# Fitting a minibinder to a rhodanese-like domain

The site posed a problem of mixed chemistry. Small nonpolar residues such as Val53, Ala54 and Val91 lay among charges of both signs, with Arg92 and Arg116 set against Glu38, Glu98 and Glu102, and beside them ran a loop from Cys87 to Gly90. A binder had to cover the nonpolar patches while accommodating the polar groups around them.

The target was thiosulfate sulfurtransferase/rhodanese-like domain-containing protein 3 from Comatulida, possibly just one domain of it. All structures and binding outcomes described here came from a prediction model, and none was measured.

Target sequence: MTTCEKEQQNSGIIRYDELRKLVNEDRVHLIDVRSNEEVKNSGKIGKATVIPVATINDALQLPEKEFTHRYGITKPSFDDDRLVFSCTAGVRCKTAWETARELGFTKSRYYEGSWREWAAKENLN

Starting binder, 64 residues: NQEEEMKLMTEAENLYMFRHNVRKAAKRGDYRRMAEYFRLFRRYIKDKEKLKEIIREVLEELSQ

The predicted pose of the binder on its target:
Amino acid sequence: MTTCEKEQQNSGIIRYDELRKLVNEDRVHLIDVRSNEEVKNSGKIGKATVIPVATINDALQLPEKEFTHRYGITKPSFDDDRLVFSCTAGVRCKTAWETARELGFTKSRYYEGSWREWAAKENLN
Amino acid sequence: NQEEEMKLMTEAENLYMFRHNVRKAAKRGDYRRMAEYFRLFRRYIKDKEKLKEIIREVLEELSQ
Repeated sequence: MTTCEKEQQNSGIIRYDELRKLVNEDRVHLIDVRSNEEVKNSGKIGKATVIPVATINDALQLPEKEFTHRYGITKPSFDDDRLVFSCTAGVRCKTAWETARELGFTKSRYYEGSWREWAAKENLN
Repeated sequence: NQEEEMKLMTEAENLYMFRHNVRKAAKRGDYRRMAEYFRLFRRYIKDKEKLKEIIREVLEELSQ
């Protein structure tokens, strides 16, 4: 196993190239854990659902129907390998990812580059 | 980087992040890391007594 594969397997990080592909194919449950105001001001990656980091623990524990009512998307299942967290610079989404893993979402990942990297590579600045 | 994102966060978000990080460090018995988080977050949190309270609450939770 190469060093790159080992780091990917152990870290839960998804990188820009893979995420871009999944976003374009509509094959990702992307959660943006920035504040609603930040997203309103900057935009967001693809069809990301905004769930601020301070509410993520409670949100992921909601019954499926209440989650859907509040956020407008199907609640991710525990084995969902399409679940990805993003923020501005990789800090809040790593926390959200750690929280999600403790709650049983063990296949989830986080996009470390987050909005800053995405906006730069997509020329959205 | 850590501080760049913290500047964008509200005090409530910084308090949440502080609690999360301190709890993780405390579970591993890494009290040096807890002190590092205290020093970092006190630069962004006006209510320093709240940070101390969070540490006490986390340690109490883990002792049960």

At each step, a script made one or two swaps in the working design, the highest-ranked binder up to that point, and the variant was compared with it.

## Step 1: Y16V

With Y16V, in the binder's second helix, the design ranked lower. Tyr16 had rested against target Val53 and Ala54, whereas valine reached only Ala54. Binder Gln2, Glu13 and His20 gained contacts, but these apparently did not make up for removing a broad ring from that nonpolar patch.

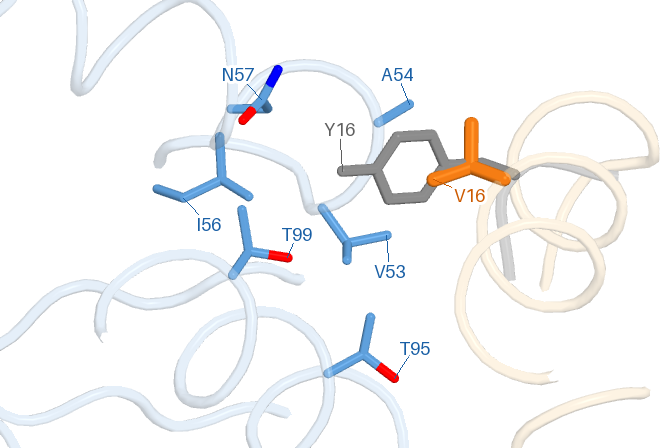
Y16V near target Val53 and Ala54, with the old side chain in gray, the new one in orange and target residues in blue. Each close-up shows one of several predicted models, with close polar atoms joined by dashes; only those that persist from model to model count as bonds in the text.

## Step 2: E5R

E5R, in the first helix, ranked far lower. Binder Glu5 had nestled against target Cys87, Thr88, Ala89, Val91 and Arg92, hydrogen-bonding to the backbone from Thr88 through Val91 and forming a salt bridge with Arg92. The arginine variant could not be placed reliably. Backbone NH groups and a nearby positive charge make a natural site for an anion, and probably a poor one for arginine.

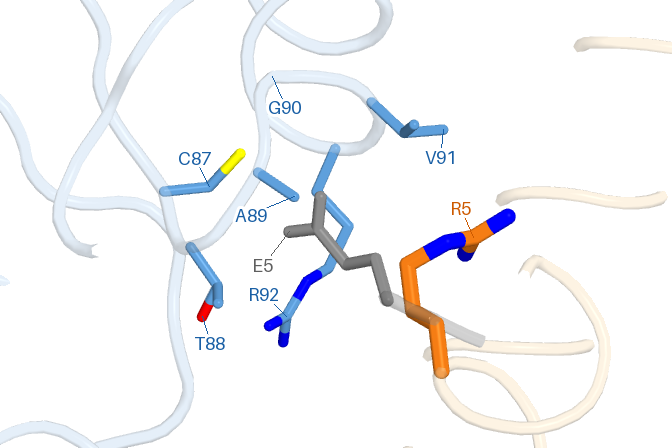
E5R beside target Cys87 through Arg92.

## Step 3: E5G

The ranking fell sharply with E5G. Glycine kept no lasting contact with the target, and binder Glu4 stopped leaning on target Arg116. Since no opposing charge had been introduced, simply vacating the loop appeared to be costly.

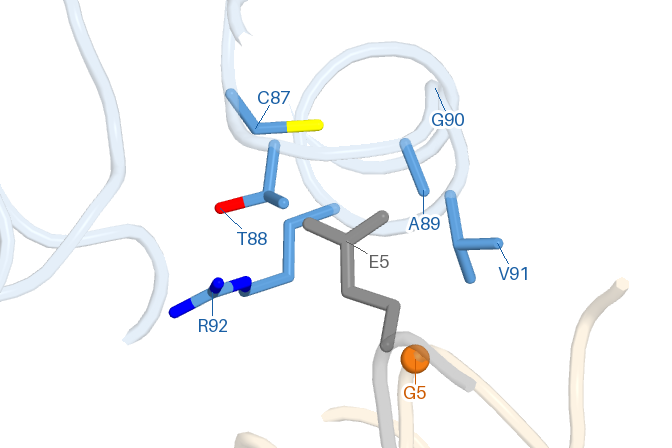
E5G at the target loop containing Thr88, Ala89 and Gly90.

## Step 4: E5D

E5D also ranked lower, though less severely. Aspartate touched target Val91 but lost the backbone hydrogen bonds and the Arg92 salt bridge, while binder Glu4 loosened against target Arg116. The charge was unchanged, so a side chain one methylene shorter presumably could not carry it far enough into the loop.

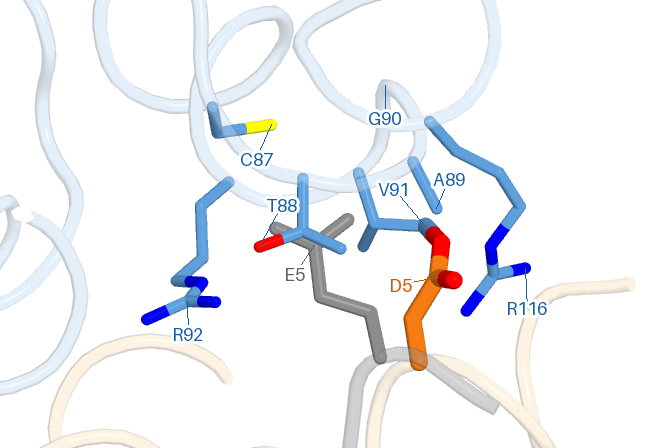
E5D with target Cys87 through Arg92, and Arg116.

## Step 5: M9Q

M9Q, in the loop between the first two binder helices, ranked below the working design. Methionine had lain against target Arg92; glutamine did too, and added a hydrogen bond. Binder Gln2, Tyr16 and His20 gained interactions, but Glu4 lost target Arg116 and Glu5 lost Cys87. The new polar contacts may not have repaid this disturbance of the first helix.

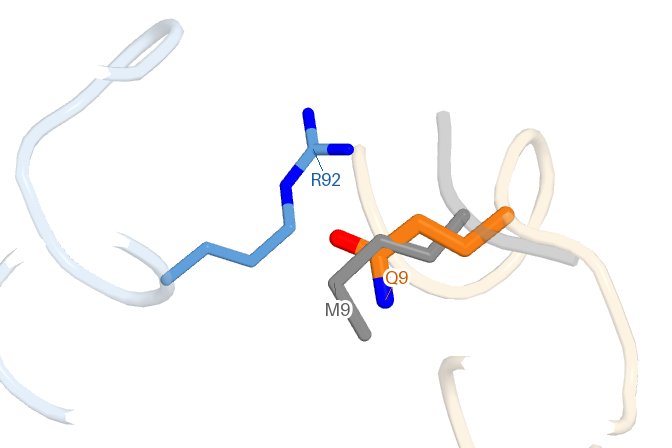
M9Q next to target Arg92.

## Step 6: E5M and N21I

Together, E5M and the second-helix swap N21I ranked much lower. Methionine only grazed target Val91, Arg92 and Arg116, and isoleucine gave up Asn21's faint contact with target Thr95. Binder Glu13 and Tyr16 gained contacts, while Glu4 and Leu8 lost theirs. Removing the carboxylate at position 5 was the likely cause, although the swaps were not tested separately.

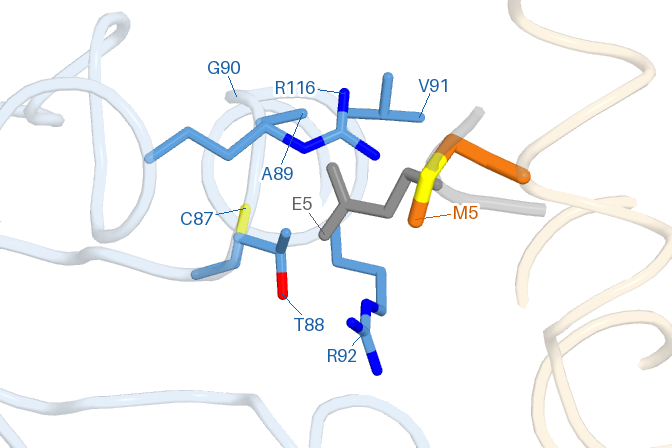
E5M with target Cys87 through Arg92, and Arg116.

## Step 7: H20N and K27R

H20N with K27R, both in the second helix, ranked lower. Asparagine preserved His20's contact with target Thr95 but not its hydrogen bond to Glu98, and binder Lys24 also fitted less closely against Glu98. Arginine, like the lysine before it, merely brushed target Glu102. A weaker hold on Glu98 was a plausible explanation, though neither swap was isolated.

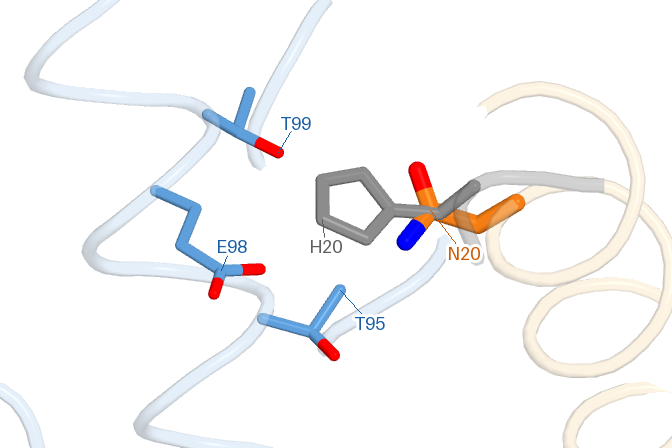
H20N facing target Thr95, Glu98 and Thr99.

## Step 8: E13L

E13L, in the second helix, sent the design far down the ranking. Binder Glu13 had formed a salt bridge with target Arg92 while sitting near the like charge of Glu38. With leucine, no dependable binding arrangement emerged, suggesting that the acid's interaction with the target mattered more than relief from that repulsion.

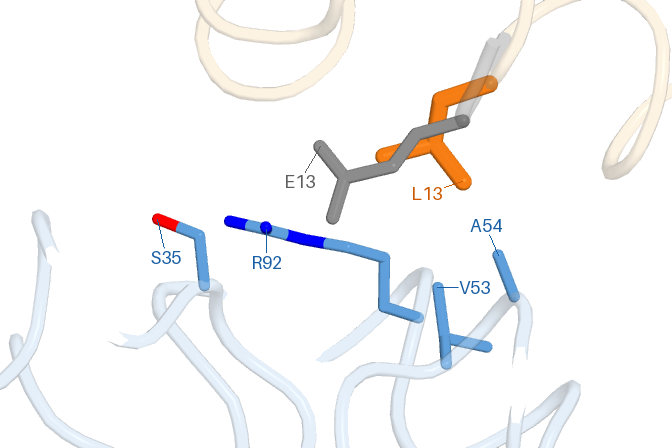
E13L among target Ser35, Val53, Ala54 and Arg92.

## Step 9: E5P and L8V

The first-helix pair E5P and L8V ranked lower. Of Glu5's partners, proline retained only target Val91, and valine lost Leu8's contact with Thr88. Binder Glu4 loosened against target Arg116, while Glu13 gained Val53 and Tyr16 gained Thr95 and Thr99. Both swaps plausibly weakened the hold on the loop, but the contacts did not explain why the drop was milder than with E5G.

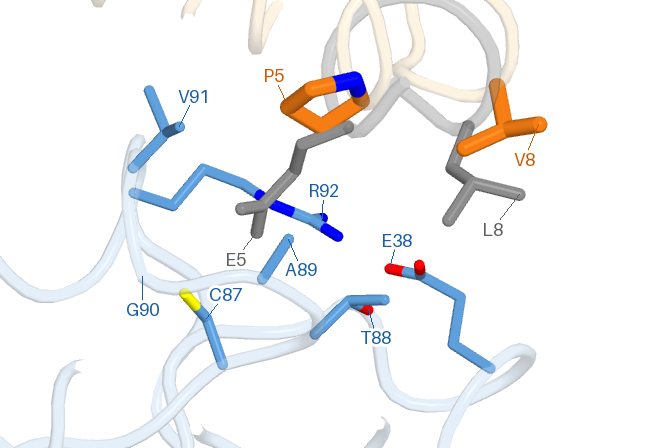
E5P and L8V with target Glu38 and Cys87 through Arg92.

## Step 10: E13Y

E13Y ranked far lower. The model could not settle on a position for this binder, which lacked Glu13's charge pairing with target Arg92. Tyrosine is polar at its tip but neutral and bulky, so it probably could not stand in for a carboxylate.

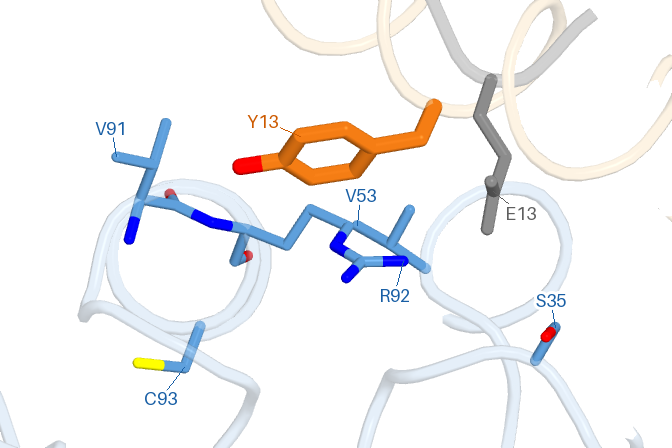
E13Y, laid onto the earlier design's pose, near target Ser35, Val53, Val91, Arg92 and Cys93.

## Step 11: E5K

A steep fall in rank followed E5K. As with arginine, the complex was too uncertain for its contacts to be read. Lysine has the length to reach the target loop, but it cannot accept backbone hydrogen bonds and would be expected to repel Arg92.

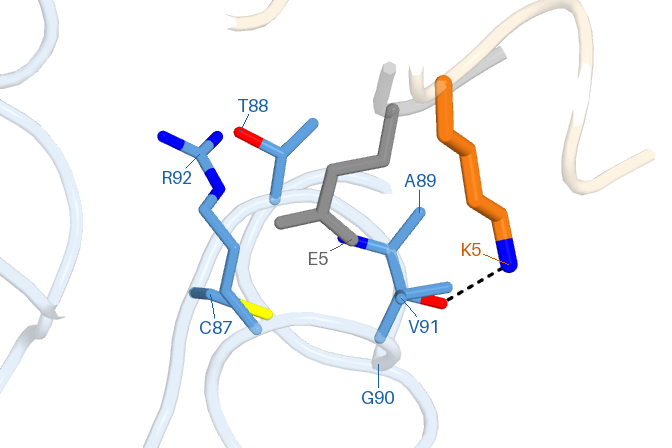
E5K beside target Cys87 through Arg92.

## Step 12: E5D and E13L

Combining E5D with E13L ranked far lower. Binder Asp5 managed a salt bridge to target Arg92 but no backbone hydrogen bonds, and Leu13 only skimmed Val53, Ala54 and Arg92. Binder Gln2 gained a contact, while Glu4 and Leu8 loosened. Each swap had ranked lower alone, and the remaining bridge to Arg92 did not rescue the pair.

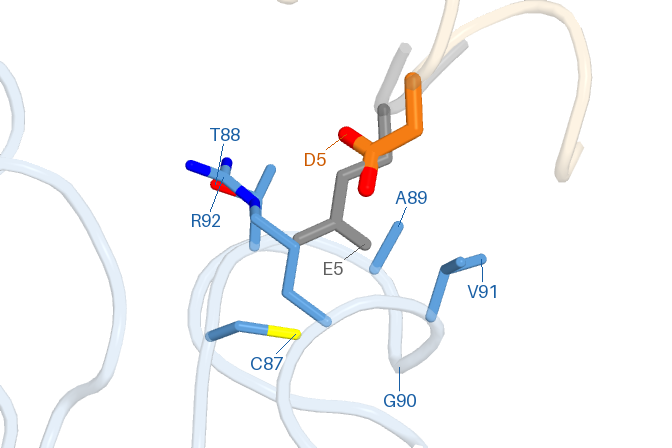
E5D, from the double swap, at target Cys87 through Arg92.

## Step 13: E13D

E13D ranked higher and became the working design. In place of glutamate's bridge to target Arg92 and proximity to Glu38, aspartate lay against Val53 and hydrogen-bonded to the Ala54 backbone. Binder Tyr16 gained target Asn57, Thr95 and a hydrogen bond to Thr99, although Glu4 and Glu5 shed some contacts. The shorter acid may have let the second helix seat more closely while keeping a negative charge in the neighborhood of Arg92.

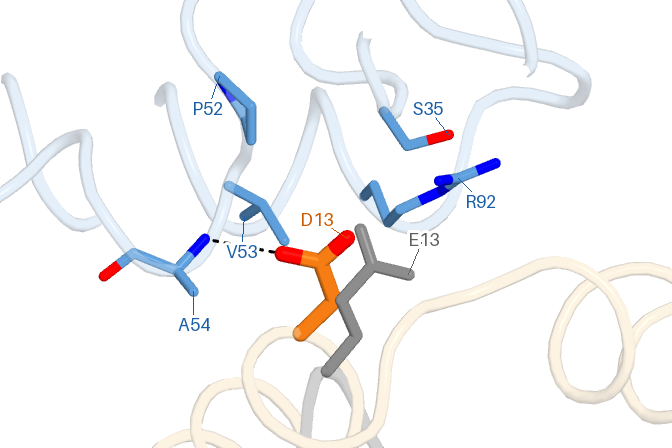
E13D near target Ser35, Pro52, Val53, Ala54 and Arg92.

## Step 14: N21E and Y37L

N21E with Y37L ranked higher, and both were carried forward. Neither Asn21 nor Tyr37, in the third helix, had been in sustained contact with the target. Leu37 stayed clear too, and Glu21 came near the like charge of target Glu98, so local contacts did not explain the gain. Binder Glu5 did recover target Cys87 and backbone hydrogen bonds to Thr88 and Ala89, an indirect effect that could not be assigned to either swap.

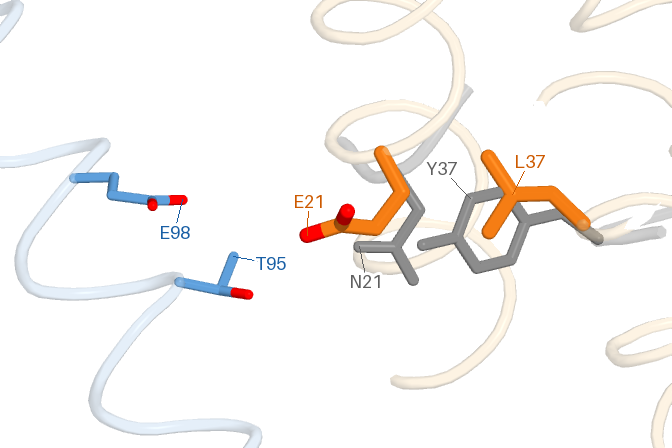
N21E and Y37L, with target Thr95 and Glu98.

## Step 15: L8F and Y16F

L8F with Y16F ranked about level, and the working design stayed as it was. Binder Phe8 met target Glu38 instead of Thr88. Phe16 lost the hydrogen bond to Thr99 but kept Val53, Ala54, Asn57 and Thr95 and added Ile56. Binder Glu5 lost a backbone hydrogen bond to target Arg92. The ring at position 16 seemed more important than its hydroxyl, though the two swaps could have offset each other.

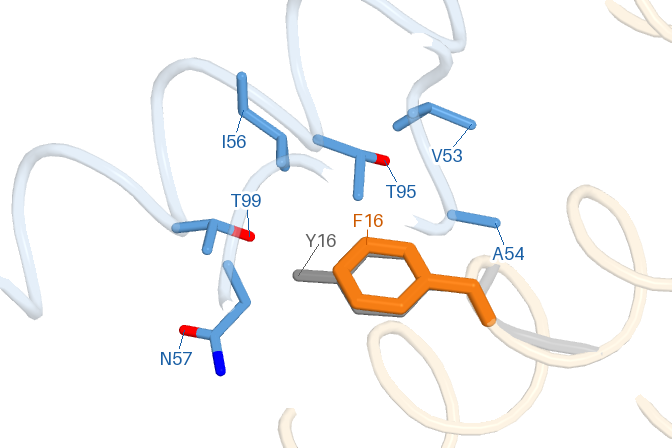
Y16F against target Val53, Ala54, Ile56, Asn57, Thr95 and Thr99.

## Step 16: M17V

M17V, in the second helix, ranked higher and was kept. Methionine had touched target Val53, Val91, Arg92 and Thr95, whereas valine touched only Thr95. Binder Asp13, however, now rested against Arg92. The smaller side chain may have relieved crowding and made room for that approach, so less contact at one position did not mean a poorer design.

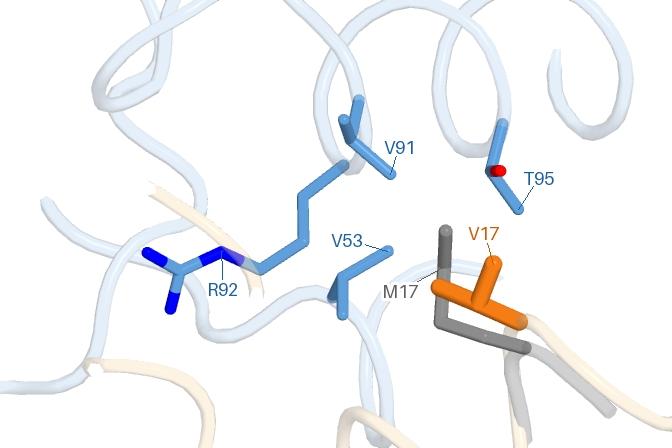
M17V among target Val53, Val91, Arg92 and Thr95.

## Step 17: E4Q

E4Q, in the first helix, left the ranking essentially unchanged and was not adopted. Binder Glu4 had lain against target Arg116 and formed a salt bridge with it; glutamine stayed alongside and made a hydrogen bond instead. A neutral polar partner apparently served this arginine about as well.

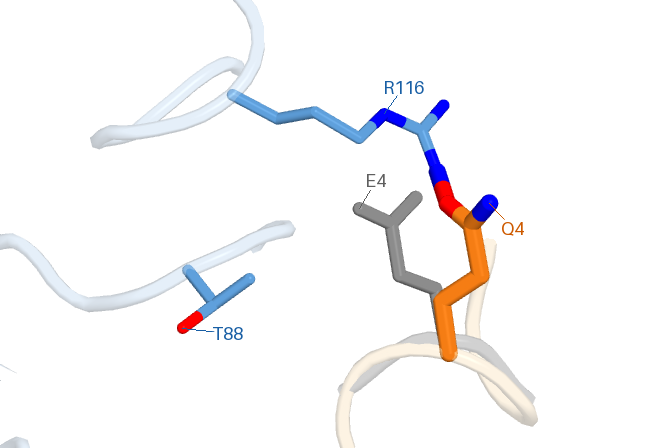
E4Q near target Thr88 and Arg116.

## Step 18: L8F and D13L

L8F with D13L ranked far below the working design. Binder Leu8 had touched target Thr88, and Asp13 by now had contact with Val53 and a salt bridge to Arg92. The variant yielded no trustworthy complex. Since L8F had been tolerated alongside Y16F, and leucine at position 13 had already ranked far lower alone, losing the acid was the likelier cause.

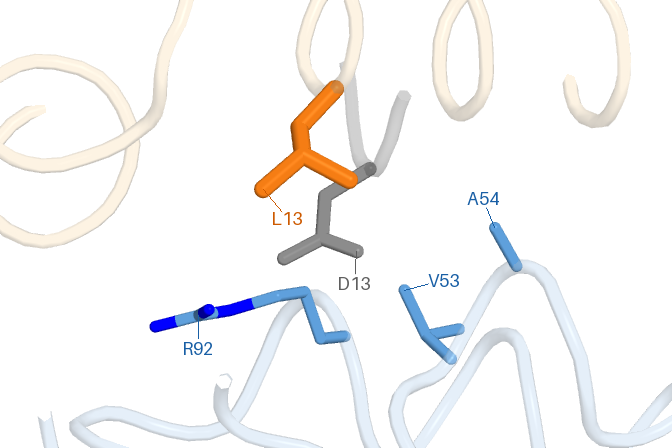
D13L near target Val53, Ala54 and Arg92.

## Step 19: E5A and D13E

E5A with D13E ranked much lower. Alanine kept only target Val91 from Glu5's network. Binder Glu13 preserved aspartate's contacts, including the Arg92 salt bridge, but Tyr16 lost target Ile56, Asn57 and Thr99. Emptying the loop probably did most of the harm, although the return to the longer acid may have contributed.

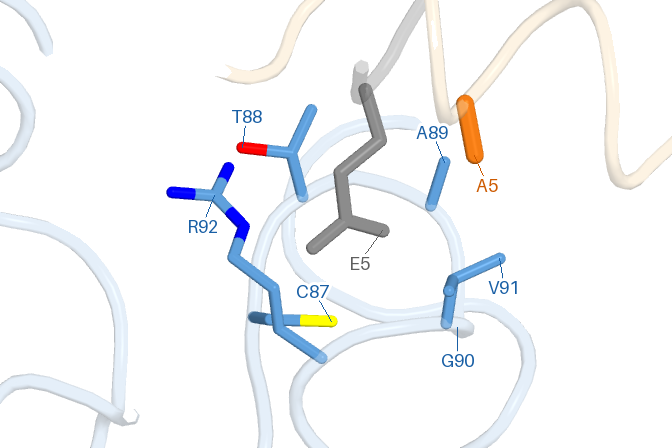
E5A at target Cys87 through Arg92.

## The resulting design

The best design was the one reached at step 16, carrying E13D, M17V, N21E and Y37L. It ranked far higher than the start, and its interface was predicted with confidence.

Final binder: NQEEEMKLMTEADNLYVFRHEVRKAAKRGDYRRMAELFRLFRRYIKDKEKLKEIIREVLEELSQ

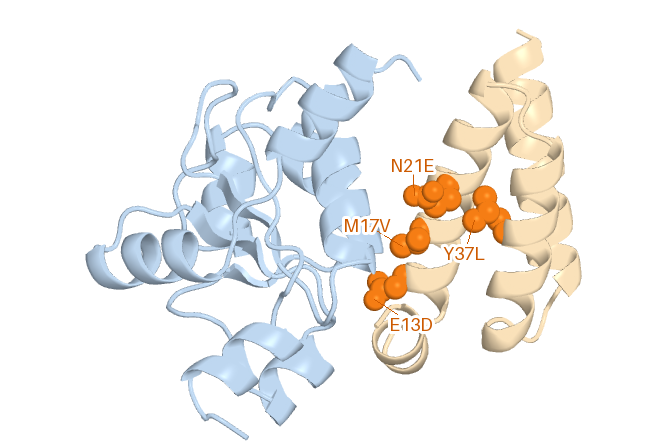
The whole final complex, with the target in pale blue, the binder in pale orange and the side chains that differ from the start as orange spheres.

## What this target wants from a binder

Above all, the predictions favored acids at two binder positions. Position 5 needed glutamate, long enough to hydrogen-bond to the target backbone around Ala89 to Arg92 while pairing with the Arg92 side chain. Every replacement ranked lower, even aspartate. Position 13 did best with aspartate, which ended up bridging to the same arginine despite nearby Glu38.

Along the second helix, the predictions favored an aromatic ring at position 16 to cover the target surface from Val53 to Asn57, and compact valine over methionine at position 17, against Thr95. Binder His20 and Lys24 supplied partners for target Glu98, while Leu8 and Met9 lay against target Thr88 and Arg92. Position 4 accepted either an acid or an amide opposite target Arg116. Binder Glu21 and Leu37 were favored only as a pair, for unclear reasons.

The changes to avoid, on these predictions, were a positive, neutral or shortened side chain at position 5, leucine or tyrosine at position 13, a small residue like valine at position 16, and glutamine in place of Met9.